# A nanobody against RelG: review of the interface

The target is the bacterial toxin RelG: MPPAYRVVSTSHFARDYRTLIKRNPQVIPLIEAMIEALRQDPYNRTKQHRIKKLKGLKVGEGQWRIALGDYRIRYDIVGREVVLYTCKLRREAYRR

The starting design is this nanobody: QVQLVESGGSLVQPGGSLRLSCAASGRTSSLYDIGWFRQAPGKEREFVAAIDWSGGSTNYADSAKGRFTLSRDNTKNTVYLQMNSLKPDDTAVYYCAAVLLVDTFTDPDLAAYWGQGTQVTVSS

Predicted structure:
């Protein structure tokens, strides 16, 4: 079996995550589930995940998005690494 | 989701050695990097060392380099902090923490889970 992807964060993702878990610790298992999915299948080759490649973006801008419940993570895939950029509620994404 | 239990804290003389253990349990515990922080009375909690979820990468605070060594036994889901050449300044409560995101080990606000702490006292 191919090795799992290494998931790494950016400072922006770290700030988003800190804000979400302080506001609602119940988000932790949802974030865990999304990270686990990204370690195994960030391209969604199994079609088991709510993952989309967003059009009109380049690597470094978070071309990919995974969703679970009302939460969204934006990421890129670089080799065998998944780079996390943001973690937000869907409602907050609409605000600008 | 994840429980962390530290053990191994003790009273030792300067120059002595201790090995701390952090046993992780829970369904998702293998997702986490495990780090050690310490807090002396009246001081802020400070980063000591961390090891990633795969066991392949370690990071040490400057105060720990050359004296402390991390290792991880994934069959027991346990992280060990071997502390050598202990100094009185190492006296603190040592906490293990589970950090989901490897790149920012030094920020205690990113820890999702904490242990209860184990006291290390280095006294002449």
């Amino acid at each position: 079996m191919p090795p799992a992807y290494r998931v790494v964060s950016t400072s922006h993702f770290a700030r988003d995550y800190r804000t979400l878990i302080k506001r609602n610790p119940q988000v932790i298992p949802l974030i865990e589930a999304m990270i686990e999915a990204l370690r195994q299948d960030p391209y969604n080759r199994t079609k088991q995940h709510r993952i989309k490649k967003l059009k009109g973006l380049k690597v470094g801008e978070g071309q990919w998005r995974i969703a679970l419940g009302d939460y969204r993570i934006r990421y890129d895939i670089v080799g065998r690494e998944v780079v996390l950029y943001t973690c937000k509620l869907r409602r907050e994404a609409y605000r600008r | 989701q994840v429980q962390l239990v530290e053990s191994g804290g003790s009273l030792v003389q300067p120059g002595g050695s201790l090995r701390l253990s952090c046993a992780a349990s829970g369904r998702t515990s293998s997702l986490y990097d495990i780090g050690w922080f310490r807090q002396a009375p009246g001081k802020e909690r400070e980063f000591v060392a961390a090891i990633d979820w795969s066991g392949g990468s370690t990071n040490y605070a400057d105060s720990a380099k050359g004296r402390f060594t991390l290792s991880r036994d994934n069959t027991k889901n346990t992280v060990y902090l071997q502390m050598n050449s202990l100094k009185p300044d190492d006296t603190a409560v040592y906490y293990c923490a589970a950090v989901l995101l490897v790149d920012t080990f030094t920020d205690p606000d990113l820890a999702a889970y904490w242990g209860q702490g184990t006291q290390v006292t280095v006294s002449s």

Residues are numbered sequentially along each chain, not by an antibody scheme. All structures are modelled, and every effect described is a computed estimate that no experiment has checked.

The starting binder lies across a strand and two helices of RelG. In CDR3, Leu100 and Leu101 rest against the target's Tyr17, with Leu101 also reaching Ser9 and Phe13. Binder Leu110 lies on the target's Arg18, while Asp107 and Asp109 form salt bridges with RelG's Arg18 and Lys22. On the other helix, the binder's Tyr32 and Tyr113 hydrogen-bond to RelG's Glu32, and its Leu31 and Trp53 meet the target's Arg39. Binder Asp52 pairs with Arg6 on the target's strand.

Swaps are always in the binder. Each design is built on and compared with the working design, the best one so far.

## CDR1 and the RelG strand

Tyr32→Gln/Val102→Leu is predicted to be deleterious. It removes the tyrosine's hydrogen bond and packing with RelG's Glu32 and enlarges a valine that only grazes the target's Arg6 and Val7. The model cannot place this variant reliably, so neither swap can be singled out.

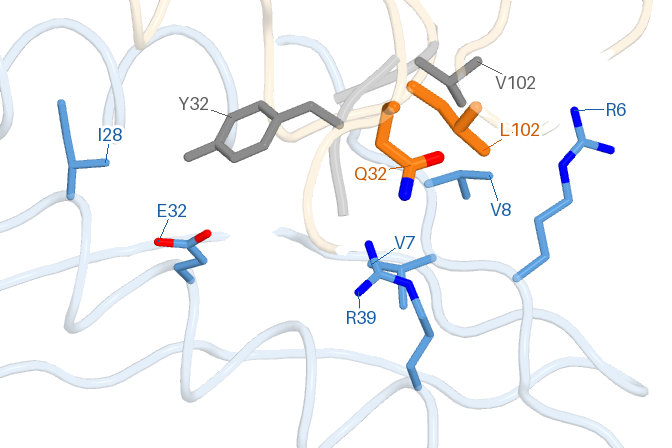
Val102→Leu and Tyr32→Gln near RelG's Arg6, Val7, Val8 and Glu32, with old side chains in gray, new ones in orange and target residues in blue. Dashes in these pictures mark polar contacts in a single prediction; a bond that most other predictions lack is treated as absent in the text.

Thr28→Ile/Leu31→Gly/Leu101→Phe/Ala111→Gly is also predicted to be deleterious, and its placement is uncertain. Glycine removes the side chain that lay on RelG's Glu32 and Glu36, and a rigid ring replaces the leucine against the target's Phe13 and Tyr17. Either could matter, as could the flexibility of the new glycines.

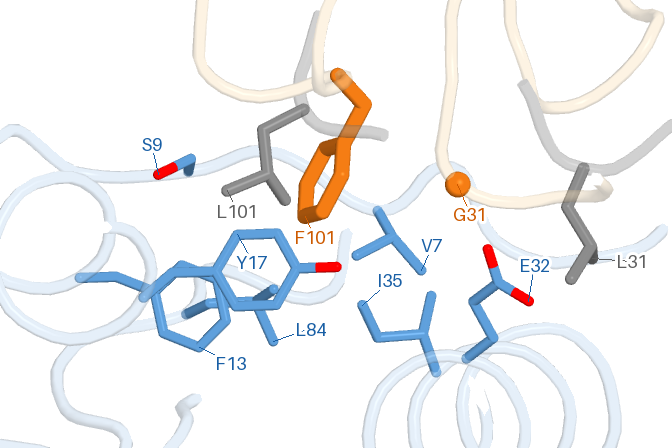
Leu101→Phe and Leu31→Gly with RelG's Phe13, Tyr17, Glu32 and Ile35.

Ile34→Met/Val99→Thr/Val102→Leu/Asp103→Ile is predicted to be beneficial and becomes the working design. Leu102 now packs against RelG's Val7 and Val8, and Ile103 covers the target's Ser9, Thr10 and Ser11, where the aspartate made only glancing contact. Binder Leu100 and Ala112 also gain contact with the target's Glu32 and Ile28, respectively. Met34 stays off the target and Thr99 only brushes it, so fuller nonpolar cover of the strand is a plausible explanation, though no swap is isolated.

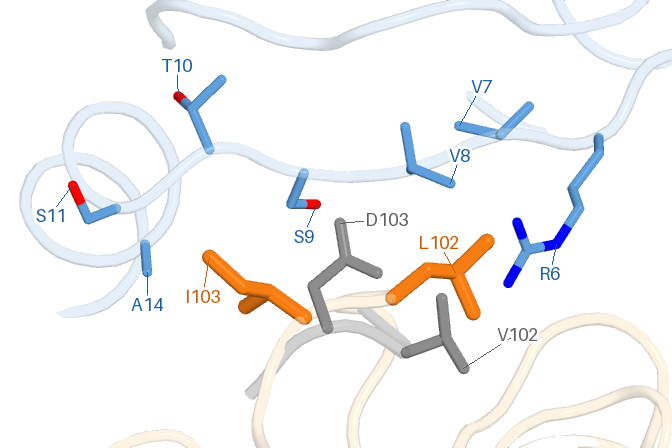
Val102→Leu and Asp103→Ile along RelG's Arg6 to Ser11.

Tyr32→Gln alone is predicted to be beneficial and is carried forward. The glutamine only skims RelG's Val7 and Arg39, but binder Ser30 takes over the hydrogen bond and packing with the target's Glu32. Leu102 gains RelG's Arg6 as Asp52 loses its salt bridge there. Removing the ring may let the neighbours settle closer. The same Gln32 and Leu102 pair fared worse in the first design, so its value evidently depends on the surrounding residues.

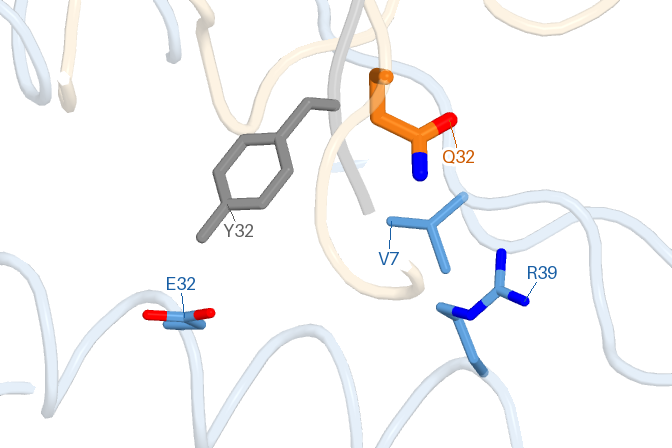
Tyr32→Gln beside RelG's Val7, Glu32 and Arg39.

## CDR2 and the helix around RelG's Tyr17

For Ser30→Glu/Thr99→Arg/Leu102→Val/Leu110→Met, the prediction is strongly deleterious, with no dependable binding position. Glutamate puts a negative charge where serine bonded to RelG's acidic Glu32, and valine shortens the reach to the strand. The design also crowds a long arginine in near the target's Tyr17 and replaces the leucine lying on its Ala14, Tyr17 and Arg18. These possible causes cannot be separated.

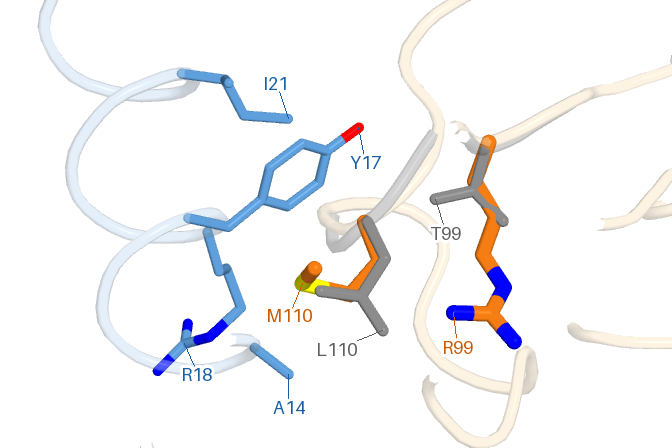
Leu110→Met and Thr99→Arg, laid onto the earlier design's pose, with RelG's Ala14, Tyr17, Arg18 and Ile21.

Leu31→Val/Asp52→Glu/Thr104→Glu/Phe105→Trp is predicted to be beneficial, and all four swaps are kept. Glu52 restores the salt bridge to RelG's Arg6, presumably because it reaches one carbon farther than aspartate, and binder Leu102 adds packing on the target's Val7. The other three positions have no lasting target contact before or after, although they could contribute through loop shape.

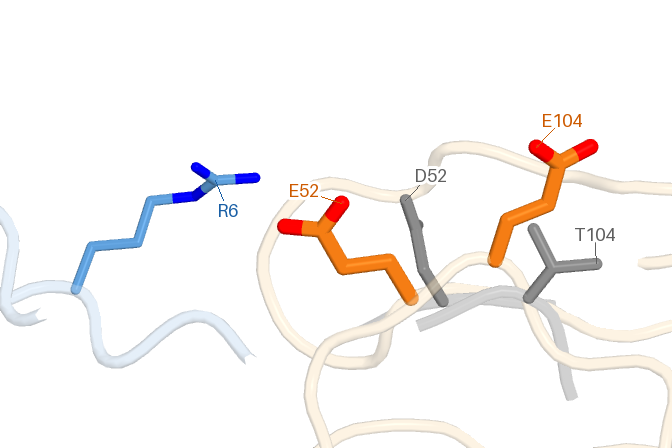
Asp52→Glu and Thr104→Glu, with RelG's Arg6.

Ser30→Thr/Leu110→Asp is predicted to be strongly deleterious and leaves the pose unresolved. Threonine keeps a hydroxyl but adds a methyl beside RelG's Glu32. Aspartate might seem a good partner for the target's Arg18, yet the leucine it replaces also covers Ala14 and Tyr17, a surface that a short, charged group probably fits poorly.

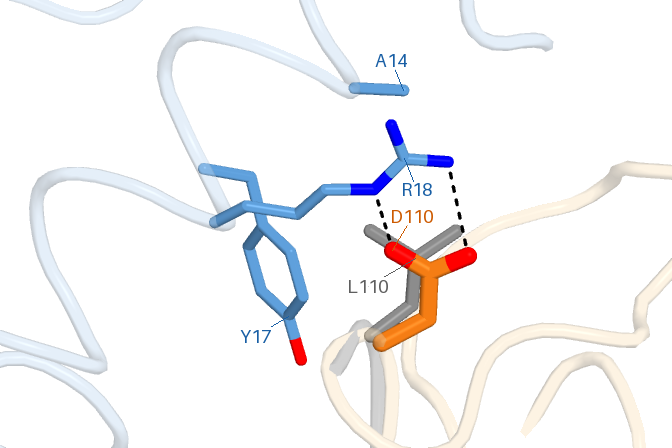
Leu110→Asp against RelG's Ala14, Tyr17 and Arg18.

## CDR3 between strand and helices

A strongly deleterious effect is predicted for Arg27→Asn/Leu100→Phe/Leu102→Ile/Ile103→Val. Phe100 reaches more of RelG than leucine did, adding Ile28 and Ile35. However, Ile102 keeps only the target's Arg6, losing Val7, Val8 and the backbone-to-backbone hydrogen bond with Ser9. Binder Leu110 also loses its backbone bond to RelG's Tyr17, and Ala112 leaves the target's Ile28. Extra contact at one position seems not to repay a poorer fit along the loop.

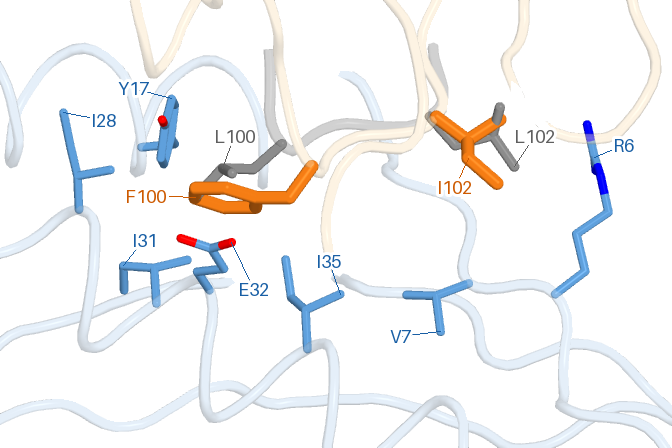
Leu100→Phe and Leu102→Ile with RelG's Arg6, Val7, Tyr17, Ile28, Ile31 and Ile35.

Ser29→Thr/Leu102→Glu/Asp107→Leu/Tyr113→Val is likewise predicted to be strongly deleterious. The model finds no convincing placement, but the starting contacts suggest why. A charge replaces the leucine on RelG's strand, while the groups that formed the salt bridge to the target's Arg18 and a hydrogen bond to its Glu32 are removed.

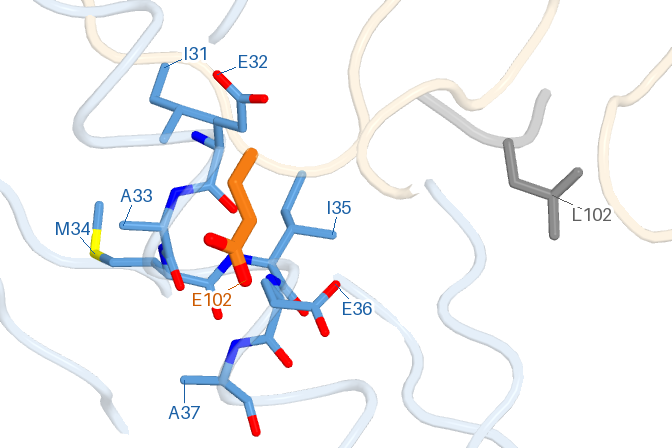
Leu102→Glu, laid onto the earlier design's pose, with RelG's Ile31 to Ala37.

With Arg27→Ser/Ser29→Leu/Leu102→Tyr/Asp107→Ala, the predicted effect is strongly deleterious and the pose again uncertain. Binder positions 27 and 29 had only marginal contacts. The likelier costs are fitting a large ring against RelG's Arg6 to Val8 and losing the carboxylate that paired with its Arg18.

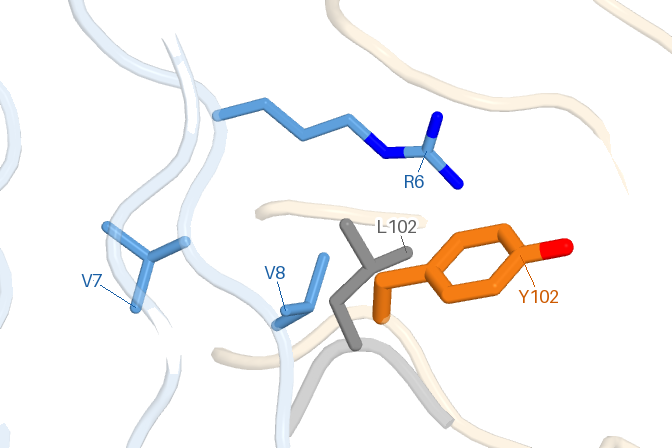
Leu102→Tyr next to RelG's Arg6, Val7 and Val8.

Leu110→Val by itself is predicted to be strongly deleterious, leaving no reliable pose. Leucine packs on RelG's Ala14, Tyr17 and Arg18 while its backbone bonds to Tyr17. Valine is also nonpolar, but it is shorter and branches next to the backbone. Together with the methionine and aspartate designs, this suggests that the site needs leucine's particular reach and shape.

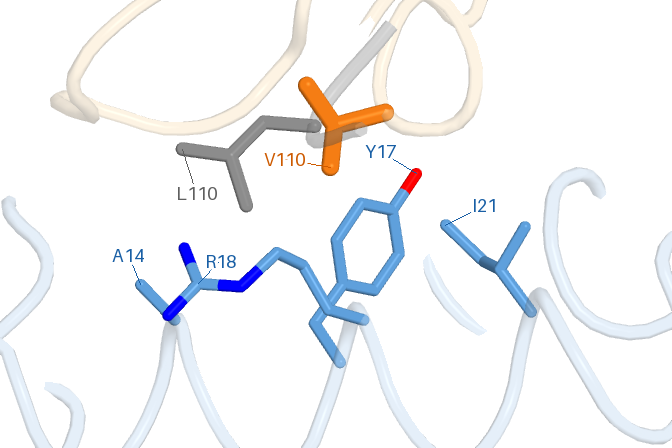
Leu110→Val with RelG's Ala14, Tyr17, Arg18 and Ile21.

## CDR1 positions 32 and 33

The reversal Gln32→Tyr is predicted to be strongly deleterious. Tyrosine regains its hydrogen bond and packing with RelG's Glu32, but binder Ser30 loses both, and Leu102 loses the target's Arg6. This mirrors the earlier swap: in this background the ring appears to make its contacts at its neighbours' expense.

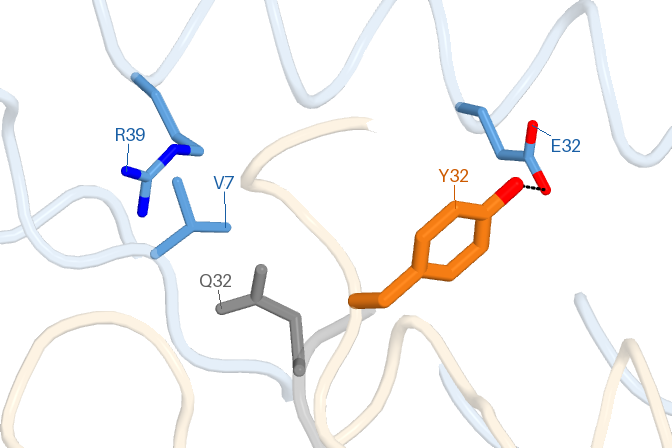
Gln32→Tyr with RelG's Val7, Glu32 and Arg39.

Asp33→Ala is predicted to be beneficial and joins the working design. Neither side chain holds a contact with RelG, and the salt bridge from binder Glu52 to the target's Arg6 disappears. The contacts do not explain the gain, though they suggest that this bridge is dispensable.

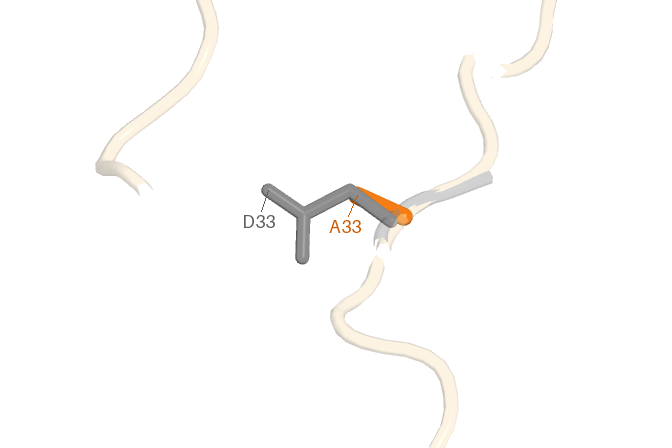
Asp33→Ala, with no target residue close enough to be drawn.

## The patch around RelG's Phe13 and the neighbouring loops

On its own, Leu101→Glu is predicted to be strongly deleterious, and the binder can no longer be placed with confidence. The leucine sits against RelG's Ser9, Phe13, Ala14 and Tyr17. A carboxylate in this largely nonpolar patch would probably give up its water without finding a charged partner.

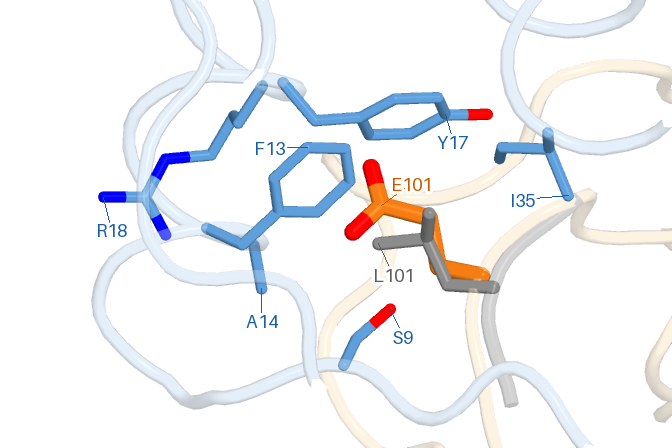
Leu101→Glu, laid onto the earlier design's pose, among RelG's Ser9, Phe13, Ala14 and Tyr17.

Leu101→Phe/Ile103→Phe is predicted to be deleterious. Both rings find more surface: Phe101 adds RelG's Val7 and Leu84 while losing Ala14, and Phe103 spreads from the target's Ser9 to Thr10, Ser11 and Ala14. Some polar contacts appear too, including the Glu52 salt bridge. Yet binder Leu100, Leu102 and Asp109 lose packing on the target's Tyr17, Val7 and Lys22, respectively, so the added bulk may shift the rest of CDR3.

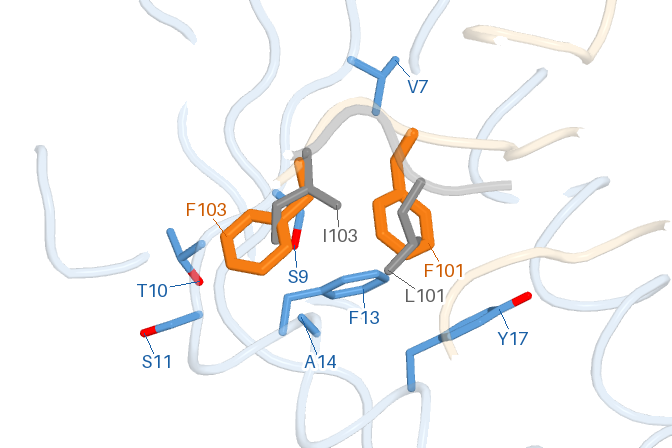
Leu101→Phe and Ile103→Phe with RelG's Val7, Ser9, Ser11, Phe13 and Tyr17.

Ala33→Gln/Met34→Val is predicted to be beneficial, making it the new working design. Neither position engages RelG before or after, but nearby contacts change. Binder Ser29 gains a hydrogen bond to the target's Glu36 and a backbone bond to its Arg39, while Ser30 switches from the side chain of RelG's Glu32 to its backbone. The swaps probably act indirectly, by adjusting how CDR1 meets this helix.

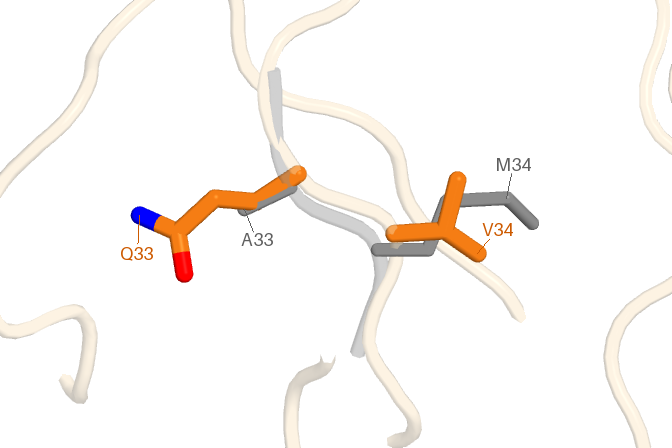
Ala33→Gln and Met34→Val, with no target residue near enough to be drawn.

## CDR3 contacts and the CDR1 serines

The predicted effect of Thr99→Arg/Leu101→Phe/Asp109→Leu/Tyr113→Trp is strongly deleterious. Leu109 still lies on RelG's Arg18 but cannot form the salt bridge to Lys22. Trp113 touches the target's Glu32 without the tyrosine's hydrogen bond or its packing on Ile28. Phe101 trades RelG's Ala14 for Ser9, and Arg99 finds no partner. Binder Ser29 and Ser30 also lose their bonds to the target's Glu36, so the cost may be spread over both helices.

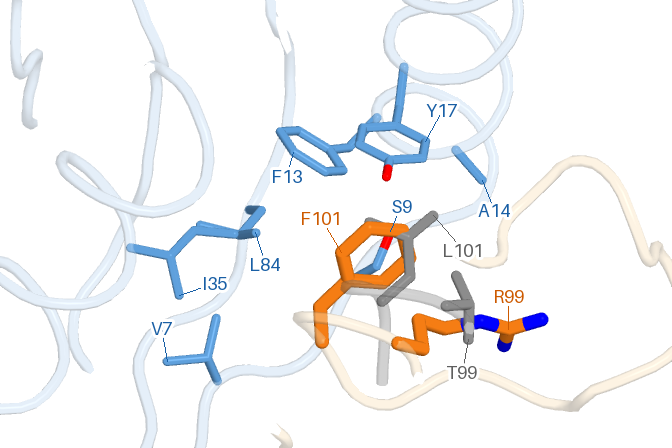
Leu101→Phe and Thr99→Arg with RelG's Ser9, Phe13, Ala14 and Tyr17.

Thr99→Asp/Leu102→Asp/Ile103→Val/Glu104→Pro is predicted to be strongly deleterious. Asp102 still touches RelG's Val8 and bonds to the backbone of Ser9, but the backbone-to-backbone pairing and the packing on Arg6 are gone. Val103 keeps the target's Ser9, while Asp99 and Pro104 have no stable contact. Binder Leu100 loses its backbone bond to RelG's Tyr17, and Ser30 its bond to Glu36. Added charge and a stiff proline may both disturb how the loop lies.

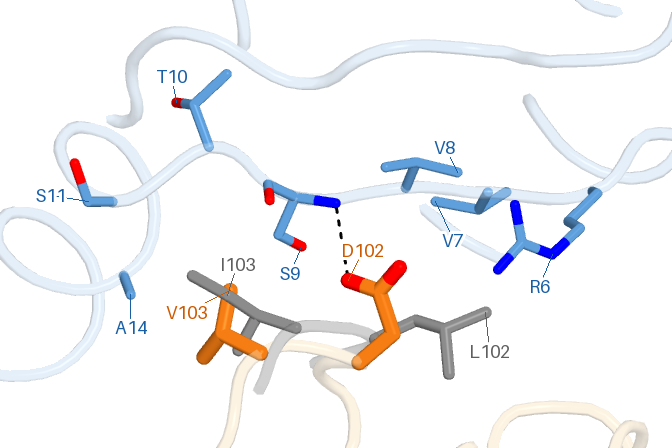
Leu102→Asp and Ile103→Val along RelG's Arg6 to Ser11.

Ser30→Gln/Ala111→Thr is predicted to be strongly deleterious. Glutamine still rests on RelG's Glu32 but loses the serine's hydrogen bonds to that residue's backbone and to Glu36. Binder Ser29 loses its bonds to the helix, and Leu100 its backbone bond to the target's Tyr17. Thr111, like the alanine, only grazes RelG's Ile21. The longer side chain at position 30 may hold CDR1 away, although the threonine could contribute.

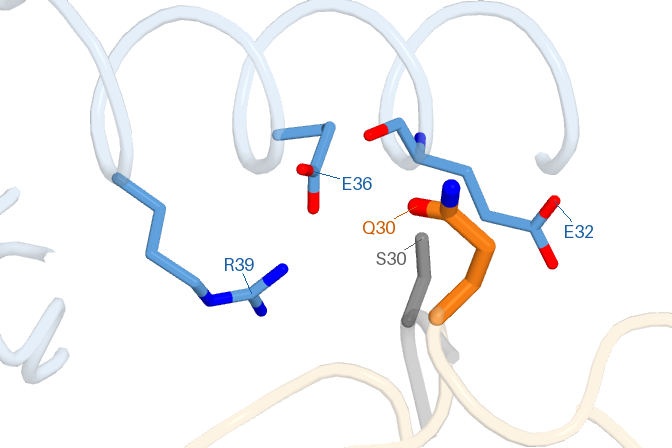
Ser30→Gln beside RelG's Glu32, Glu36 and Arg39.

## The resulting complex

The best design overall is the one that introduced Ala33→Gln/Met34→Val: QVQLVESGGSLVQPGGSLRLSCAASGRTSSVQQVGWFRQAPGKEREFVAAIEWSGGSTNYADSAKGRFTLSRDNTKNTVYLQMNSLKPDDTAVYYCAATLLLIEWTDPDLAAYWGQGTQVTVSS

Relative to the start, it carries Leu31→Val/Tyr32→Gln/Asp33→Gln/Ile34→Val/Asp52→Glu/Val99→Thr/Val102→Leu/Asp103→Ile/Thr104→Glu/Phe105→Trp. Together these are predicted to be strongly beneficial, and the interface is modelled with confidence. In this model, binder Gln32 bonds to the backbone of RelG's Val7, and Glu52 again pairs with the target's Arg6.

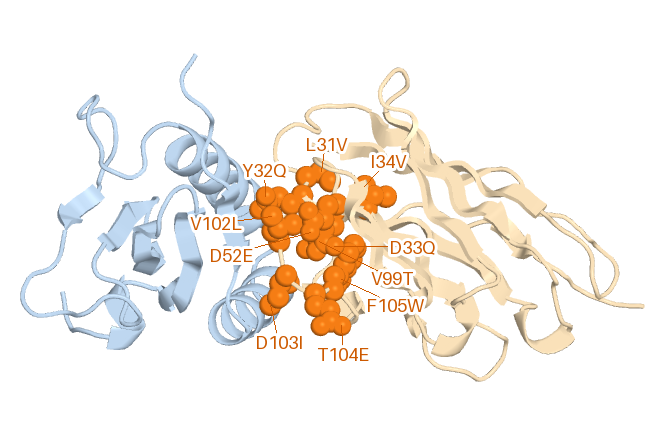
The whole final complex, with RelG in pale blue, the binder in pale orange and side chains that differ from the start as orange spheres.

## What RelG wants from a binder

The predictions favor a CDR3 with a core of leucines. Leu101 and Leu110 cover the target's helix around Ala14 and Tyr17, and single swaps support both: a charge at 101 and a shorter side chain at 110 are each strongly deleterious in the model. Leu100 spans RelG's Tyr17 and Ile31, while Leu102 and Ile103 lie along the strand, with Leu102 pairing backbone to backbone with the target's Ser9. Every design that replaces Leu102 fares much worse, though always with other swaps present.

Around that core, the predictions favor acids at binder positions 107 and 109 for RelG's Arg18 and Lys22, and tyrosine at 113 for its Ile28 and Glu32. They also favor small serines at 29 and 30 against the helix bearing the target's Glu36. These preferences rest on contacts and combined swaps. Glutamine over tyrosine at binder position 32 is tested directly, once CDR3 covers the strand, whereas the Glu52 salt bridge appears optional.

The predictions argue against charges in the leucine core, larger residues at binder position 30, and phenylalanine at 100, 101 or 103, which can add contacts even as the design as a whole declines. Binder positions 33 and 34 deserve attention despite lying off the interface, since changes there improve the predicted binding without touching RelG.